The target is the ribonuclease VapC from Nitrospirales, or possibly one domain of it. Its binding site spans helices and loops, where hydrophobic side chains lie among acidic ones.

Target sequence: MPFVLDSSVAMAWVLPDEANPTLDPLCDRLTHEVAVVPPVWPLEIANVLLVAVKRGRLTAKDVRHLVTEIRALPLEIDSISTERVFDETLALAQKYHLTTYDASYLELAKRRGIPLATLDARLRQACLSAKVTFLPA

Starting binder, a 116-residue nanobody: QVQLVESGGGLVRTGGSLRLSCAASGSISGIFRTKWYRQAPGLQREWIATIRSFGSTTYASSVEGRFTGSRENEETVYLYLNNLEPEDTAVYYCEVLNLKQRASYWGQGTQVTVSS

In silico complex, binder last:
Amino acid sequence: MPFVLDSSVAMAWVLPDEANPTLDPLCDRLTHEVAVVPPVWPLEIANVLLVAVKRGRLTAKDVRHLVTEIRALPLEIDSISTERVFDETLALAQKYHLTTYDASYLELAKRRGIPLATLDARLRQACLSAKVTFLPA
Amino acid sequence: QVQLVESGGGLVRTGGSLRLSCAASGSISGIFRTKWYRQAPGLQREWIATIRSFGSTTYASSVEGRFTGSRENEETVYLYLNNLEPEDTAVYYCEVLNLKQRASYWGQGTQVTVSS
């Protein structure tokens, strides 16, 4: 079963100061499953890396290596997510007090009937309220 | 195709140190994650360390503070074994996750023997 991959989980796999061993089983699933992301995902990842360099957590060399690993992730970008922004995504953002970026992950998981992998507490709470399975449990 | 070779094992006295290496060969860069395991005679294989992309590491409680994992490059990972004790005697294995190939690989193992 595929799952929606939030940037918080992907970053916890790769960033040195965000290691979380409870996320290793999700990473192992990518040997035979696909992660699904909305089109904003690459921009969010790029911004996390940019901020990490500015704060001295990473060097430019580190970023080049991380980009190689991130590009190796078996991802599907869901283009339908863009079409949902002003309808369901905005409605979910309002209902659950999320940013539209976070709500795009919830909308995607809900529409596809698949779990959402996220460490964000507000997004996990929104999953509970919306009856969307979140990972890790 | 990726082949993994563990090396650096040997015979050492109690309190000694060793450096194990896990090296991938073949056309693939992009070791995403390395796990180290050990297996003493008659026991089940035990996880001891996970080394991630940029040196983020986690350890089993039995080795924390004594063992240190590090990543040398995209193809080589080290495990430094310090303050070794006889109960550390085992065959040490590395397992490498490669997400580009969507597979994990195991090495053949390297023997560590700690004498009193």

Residues are numbered sequentially along each chain, not by an antibody scheme. All structures and outcomes here are computed predictions, and none has been measured.

## Candidate 1: R102A

R102A truncates the binder's CDR3 Arg102, which hydrogen-bonds to the backbone of target Leu30 and Glu33 and rests against Thr31 and Pro74. With this mutation, binding would probably be severely compromised. The variant has no reliable placement on the target, suggesting that the arginine anchors CDR3.

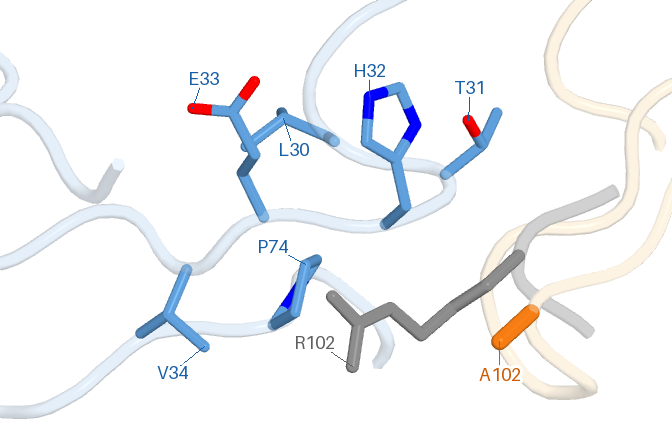
R102A near target Leu30, Glu33 and Pro74, with the old side chain gray, the new one orange and target residues blue. The close-ups each come from a single predicted structure, whose polar contacts are dashed; the text follows the consensus of the predictions, so the two can differ.

## Candidate 2: L99I

L99I alters a CDR3 leucine that contacts target Leu30. It is likely a major setback. No dependable complex emerges; branching closer to the backbone may spoil the fit, even at equal size.

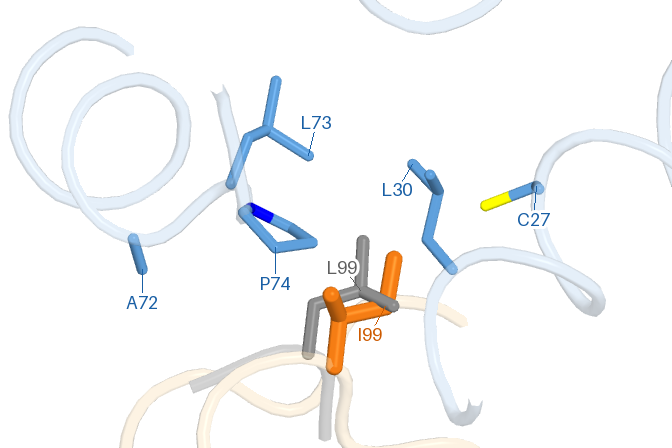
L99I beside target Cys27, Leu30 and Leu73.

## Candidate 3: R102N

R102N puts a short amide in place of the arginine that reaches the target backbone at Leu30 and Glu33. The variant is predicted to bind much more weakly than the incumbent, still the starting design. Its placement is uncertain. Asparagine can donate hydrogen bonds but presumably lacks the necessary reach or charge.

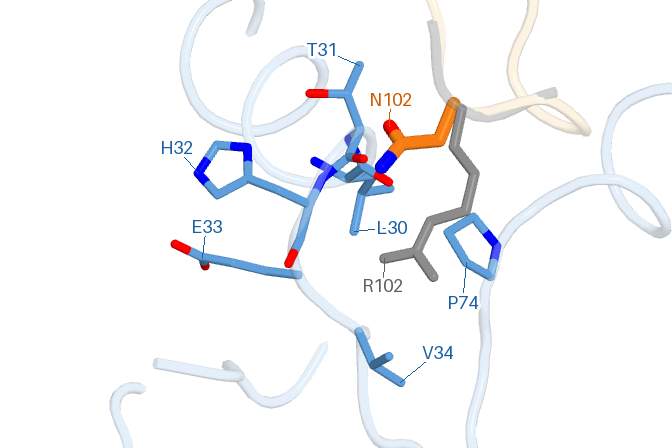
R102N overlaid on the incumbent's pose, near target Leu30, Thr31 and Glu33.

## Candidate 4: S53D

S53D replaces a CDR2 serine that hydrogen-bonds to target Glu69. Its computed effect on binding is unfavorable. The aspartate hydrogen-bonds to target His65 but lies close to Glu69, where like charges probably repel. Binder Ser56 also loses target Pro16.

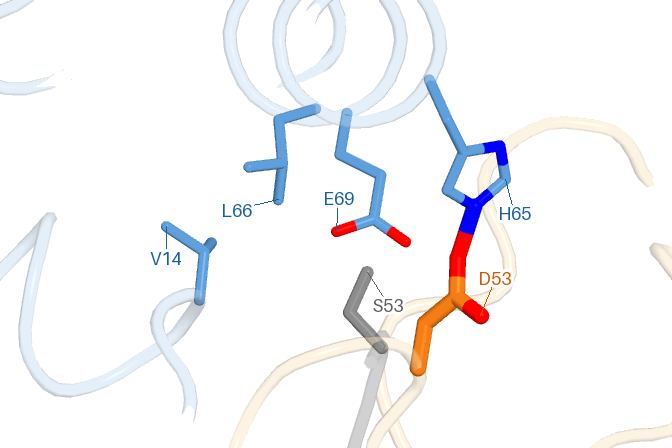
S53D beside target His65 and Glu69.

## Candidate 5: F54L

F54L changes a CDR2 phenylalanine nestled against target Pro16, Asp62, His65 and Leu66. Engagement with the target likely intensifies, and the variant becomes the incumbent. Leucine touches the same residues, so the contacts alone do not explain the gain.

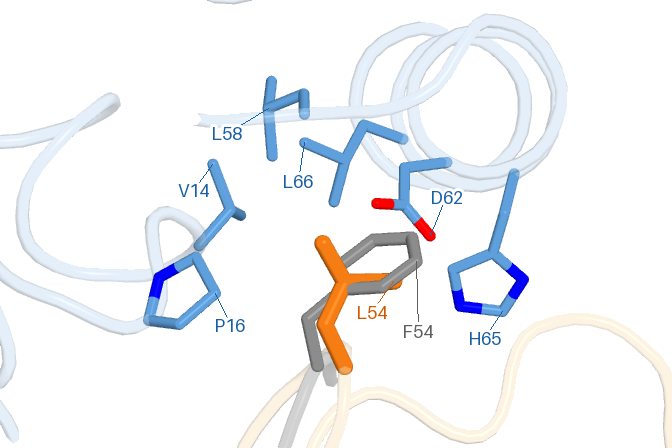
F54L among target Pro16, Asp62, His65 and Leu66.

## Candidate 6: L54A

L54A shortens the new leucine in that same pocket. If this mutation were made, binding would probably suffer. Alanine reaches only target Leu66 and seems too small for the space, although binder Ser53 gains packing against target Glu69.

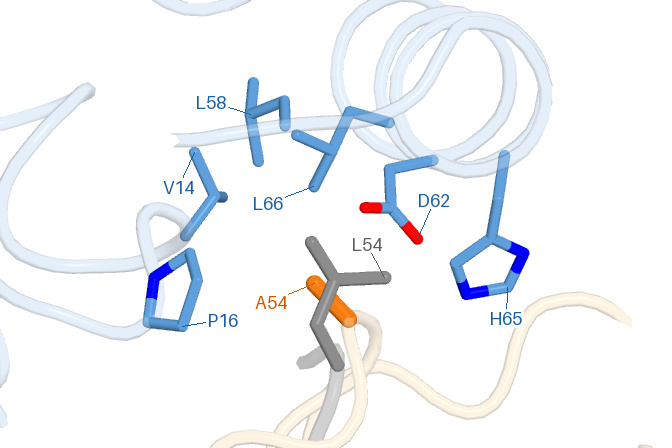
L54A with target Pro16, Asp62 and Leu66.

## Candidate 7: R33L and L54P

R33L removes the CDR1 arginine that forms a salt bridge with target Asp28, while L54P replaces the pocket leucine. Together they are likely a large step backward. No convincing bound arrangement results. The lost charge, proline's constraint on the backbone, or both could be responsible.

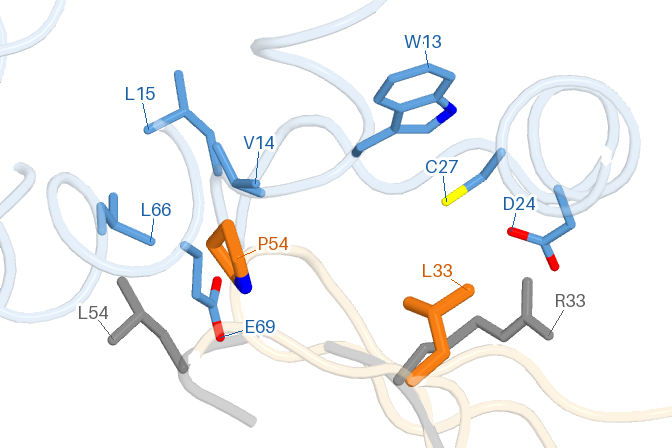
R33L and L54P overlaid on the incumbent's pose, near target Asp24, Cys27 and Leu66.

## Candidate 8: R33M and S53M

R33M replaces the arginine paired with target Asp28, and S53M the serine touching target Val14 and Glu69. Built from the incumbent, this variant is the stronger predicted binder, and both mutations carry forward.

Met33 lies against target Asp24 and Cys27, and Met53 against target Val14, His65, Leu66 and Glu69. Binder Lys35 takes over the Asp28 salt bridge, while binder Phe32 and Trp47 gain target Leu73 and Pro21, respectively. Broader packing plausibly outweighs the losses, which include binder Arg102's bond to target Leu30, but neither mutation can be credited alone.

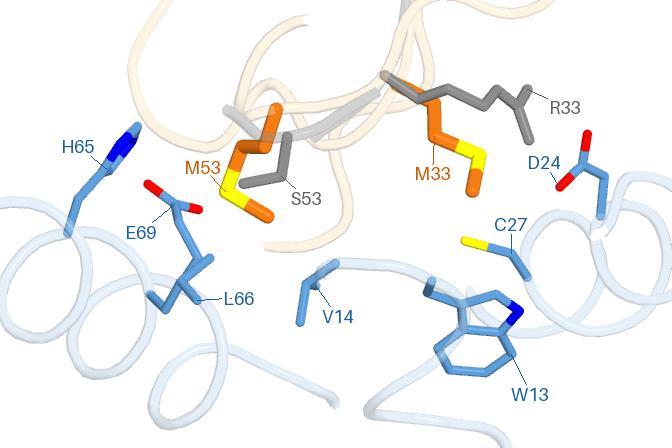
R33M and S53M with target Asp24, Cys27, His65 and Glu69.

## Candidate 9: S56T and T58V

In CDR2, S56T changes a serine on target Pro16, and T58V a threonine on target Ala19 and Pro21. Engagement likely fades sharply. Both prolines stay in contact, but Val58 misses Ala19, binder Trp47 leaves Pro21, and binder Glu74 approaches the like-charged target Glu69. Either mutation may shift how the binder sits.

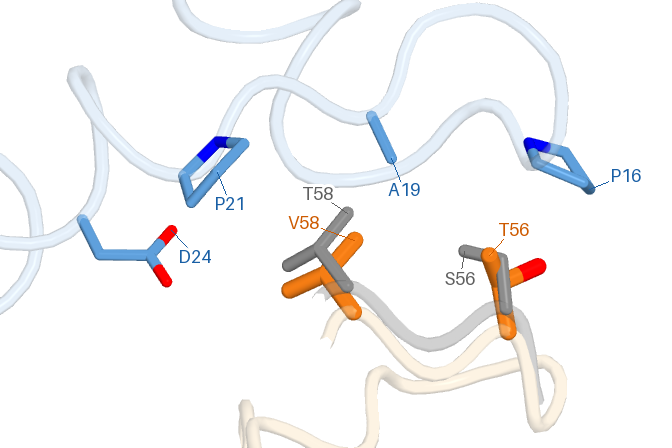
S56T and T58V beside target Pro16, Ala19 and Pro21.

## Candidate 10: L54P

L54P, now alone, replaces the leucine contacting target Pro16, Asp62 and Leu66. Binding would probably be badly impaired. Proline makes no stable target contact, and neighboring Met53 loses target Val14 and Glu69, consistent with a distorted CDR2.

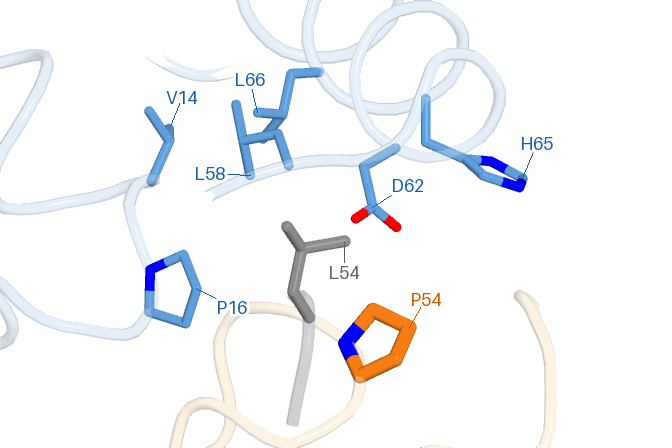
L54P near target Val14, Pro16, Asp62 and Leu66.

## Candidate 11: G30L and T58D

G30L enlarges a CDR1 glycine that only grazes target Glu69, and T58D replaces the threonine on target Ala19 and Pro21. The pair is likely a serious setback. Binder Leu30 remains peripheral, while Asp58 keeps Pro21 but sits near target Asp24, which loses its hydrogen bond from binder Thr50. Repulsion is a plausible cause, though losing glycine's flexibility may also matter.

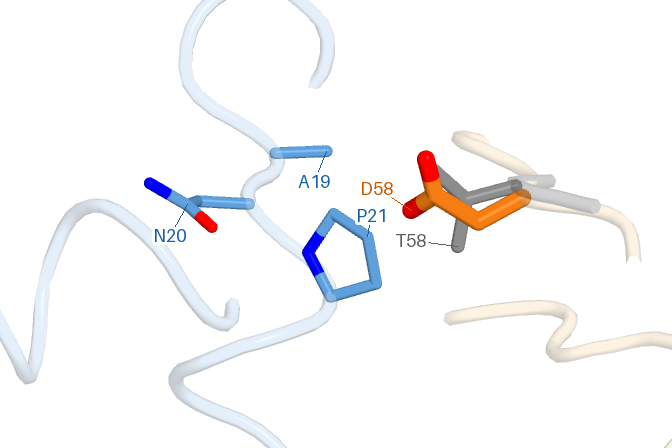
T58D beside target Ala19, Asn20 and Pro21.

## Candidate 12: F32Y and R52I

F32Y adds a hydroxyl to the CDR1 ring set against target Trp13, Val14, Cys27 and Leu73. R52I removes a CDR2 arginine that touches target Ala19 and pairs with Asp24. The variant is modelled as a far weaker binder than the incumbent. Each new side chain contacts only target Val14. Disrupted hydrophobic packing and the missing salt bridge may both contribute.

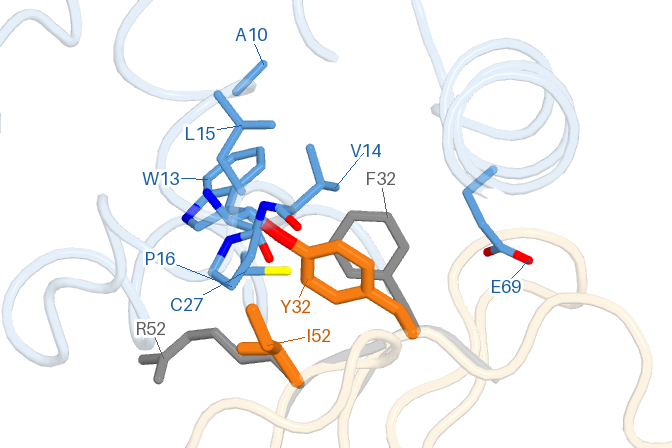
F32Y and R52I with target Trp13, Val14 and Cys27.

## Candidate 13: M33Q and L54F

M33Q replaces the methionine on target Asp24 and Cys27, and L54F reverts the leucine on target Pro16, Asp62 and Leu66. The predicted effect on binding is unfavorable. Gln33 hydrogen-bonds to Asp24 but gives up Cys27, while Phe54 trades Pro16 for target Leu58. The result fits the earlier preference for leucine, leaving glutamine's share unresolved.

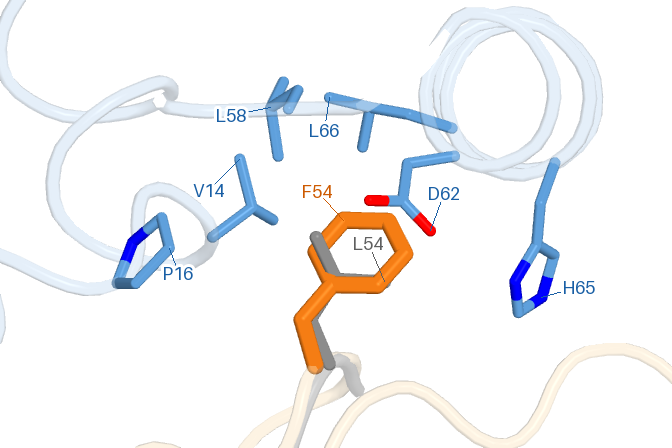
L54F among target Leu58, Asp62 and Leu66.

## Candidate 14: R52Y

R52Y substitutes an aromatic ring for the arginine that contacts target Ala19 and forms a salt bridge with Asp24. Engagement likely strengthens, making this the new incumbent. Tyrosine lies against both residues and hydrogen-bonds to Asp24, although binder Met53 loses target Val14. Packing plus a neutral hydrogen bond apparently more than replaces the charge pair.

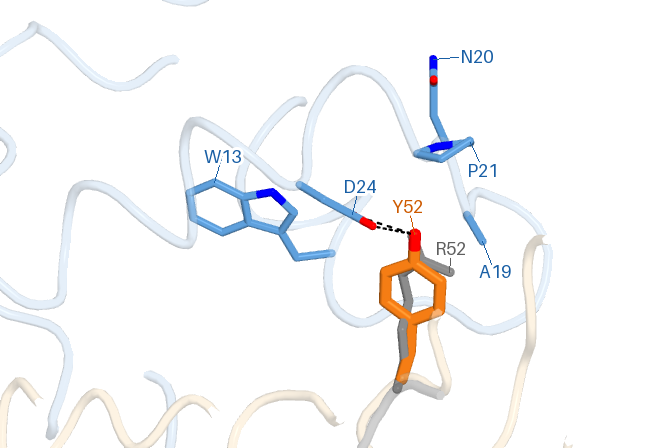
R52Y beside target Ala19 and Asp24.

## Candidate 15: L54W

L54W enlarges the leucine that now touches target Asp62 and Leu66. With this change, binding would probably be greatly weakened. Tryptophan adds target Val14, Pro16 and His65, with a hydrogen bond to the Val14 backbone. However, binder Phe32 loses target Glu69 and Leu73, so the bulky ring may gain local contacts at the expense of the wider fit.

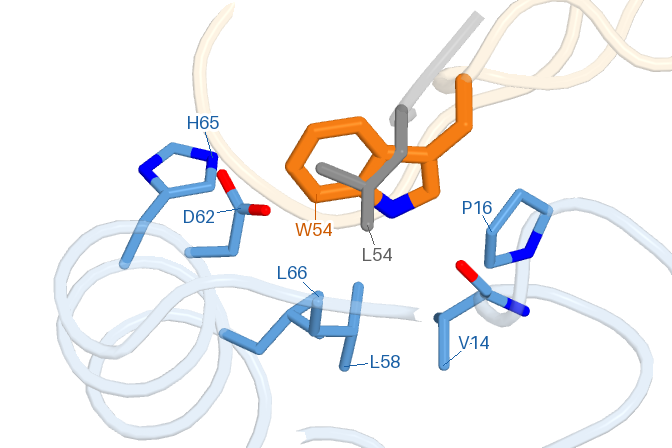
L54W among target Val14, Pro16, His65 and Leu66.

## Candidate 16: M53T

M53T shortens the methionine lying along target His65, Leu66 and Glu69. It is likely a wash, and the incumbent stays. Threonine touches target Val14 and hydrogen-bonds to His65, which may offset the lost packing.

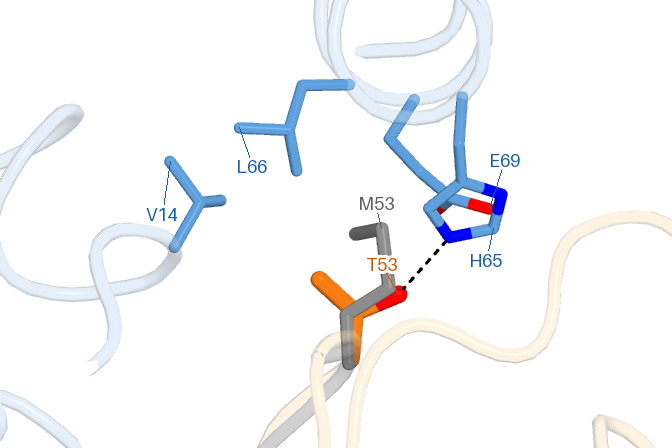
M53T beside target Val14, His65 and Glu69.

## Final design and target preferences

The best design is candidate 14, which carries R33M, R52Y, S53M and F54L. It is predicted to bind far better than the start, with a confidently modelled interface.

Final sequence: QVQLVESGGGLVRTGGSLRLSCAASGSISGIFMTKWYRQAPGLQREWIATIYMLGSTTYASSVEGRFTGSRENEETVYLYLNNLEPEDTAVYYCEVLNLKQRASYWGQGTQVTVSS

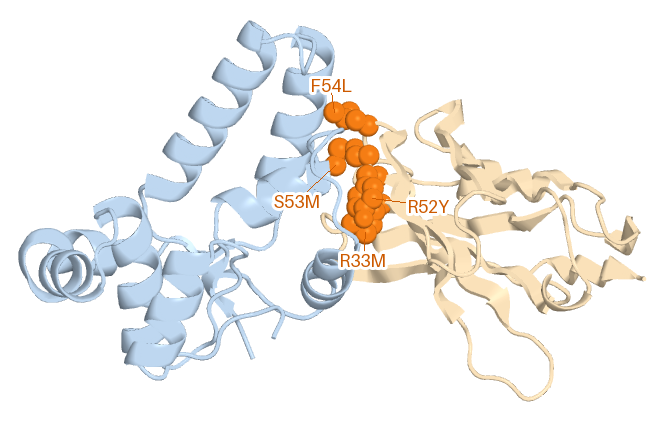
The final complex, with the target pale blue, the binder pale orange and the mutated side chains as orange spheres.

The predictions favor a hydrophobic center, with binder Phe32 against target Trp13, Val14, Cys27 and Leu73, and leucine rather than isoleucine at binder position 99, against target Leu30. Polar anchors accompany it: binder Arg102 reaches the backbone of target Glu33, binder Lys35 pairs with target Asp28, and binder Thr50 and Tyr52 hydrogen-bond to target Asp24. Binder position 54 does best with a medium-sized aliphatic side chain. Methionines at binder positions 33 and 53 are favored as a pair, though threonine serves about equally at 53.

On the binder, the predictions disfavor shortening Arg102, placing alanine, proline or an aromatic ring at 54, and putting an acid at 53, beside target Glu69. Changes to Gly30, Phe32, Ser56 and Thr58 also fare poorly, but that evidence comes only from paired mutations.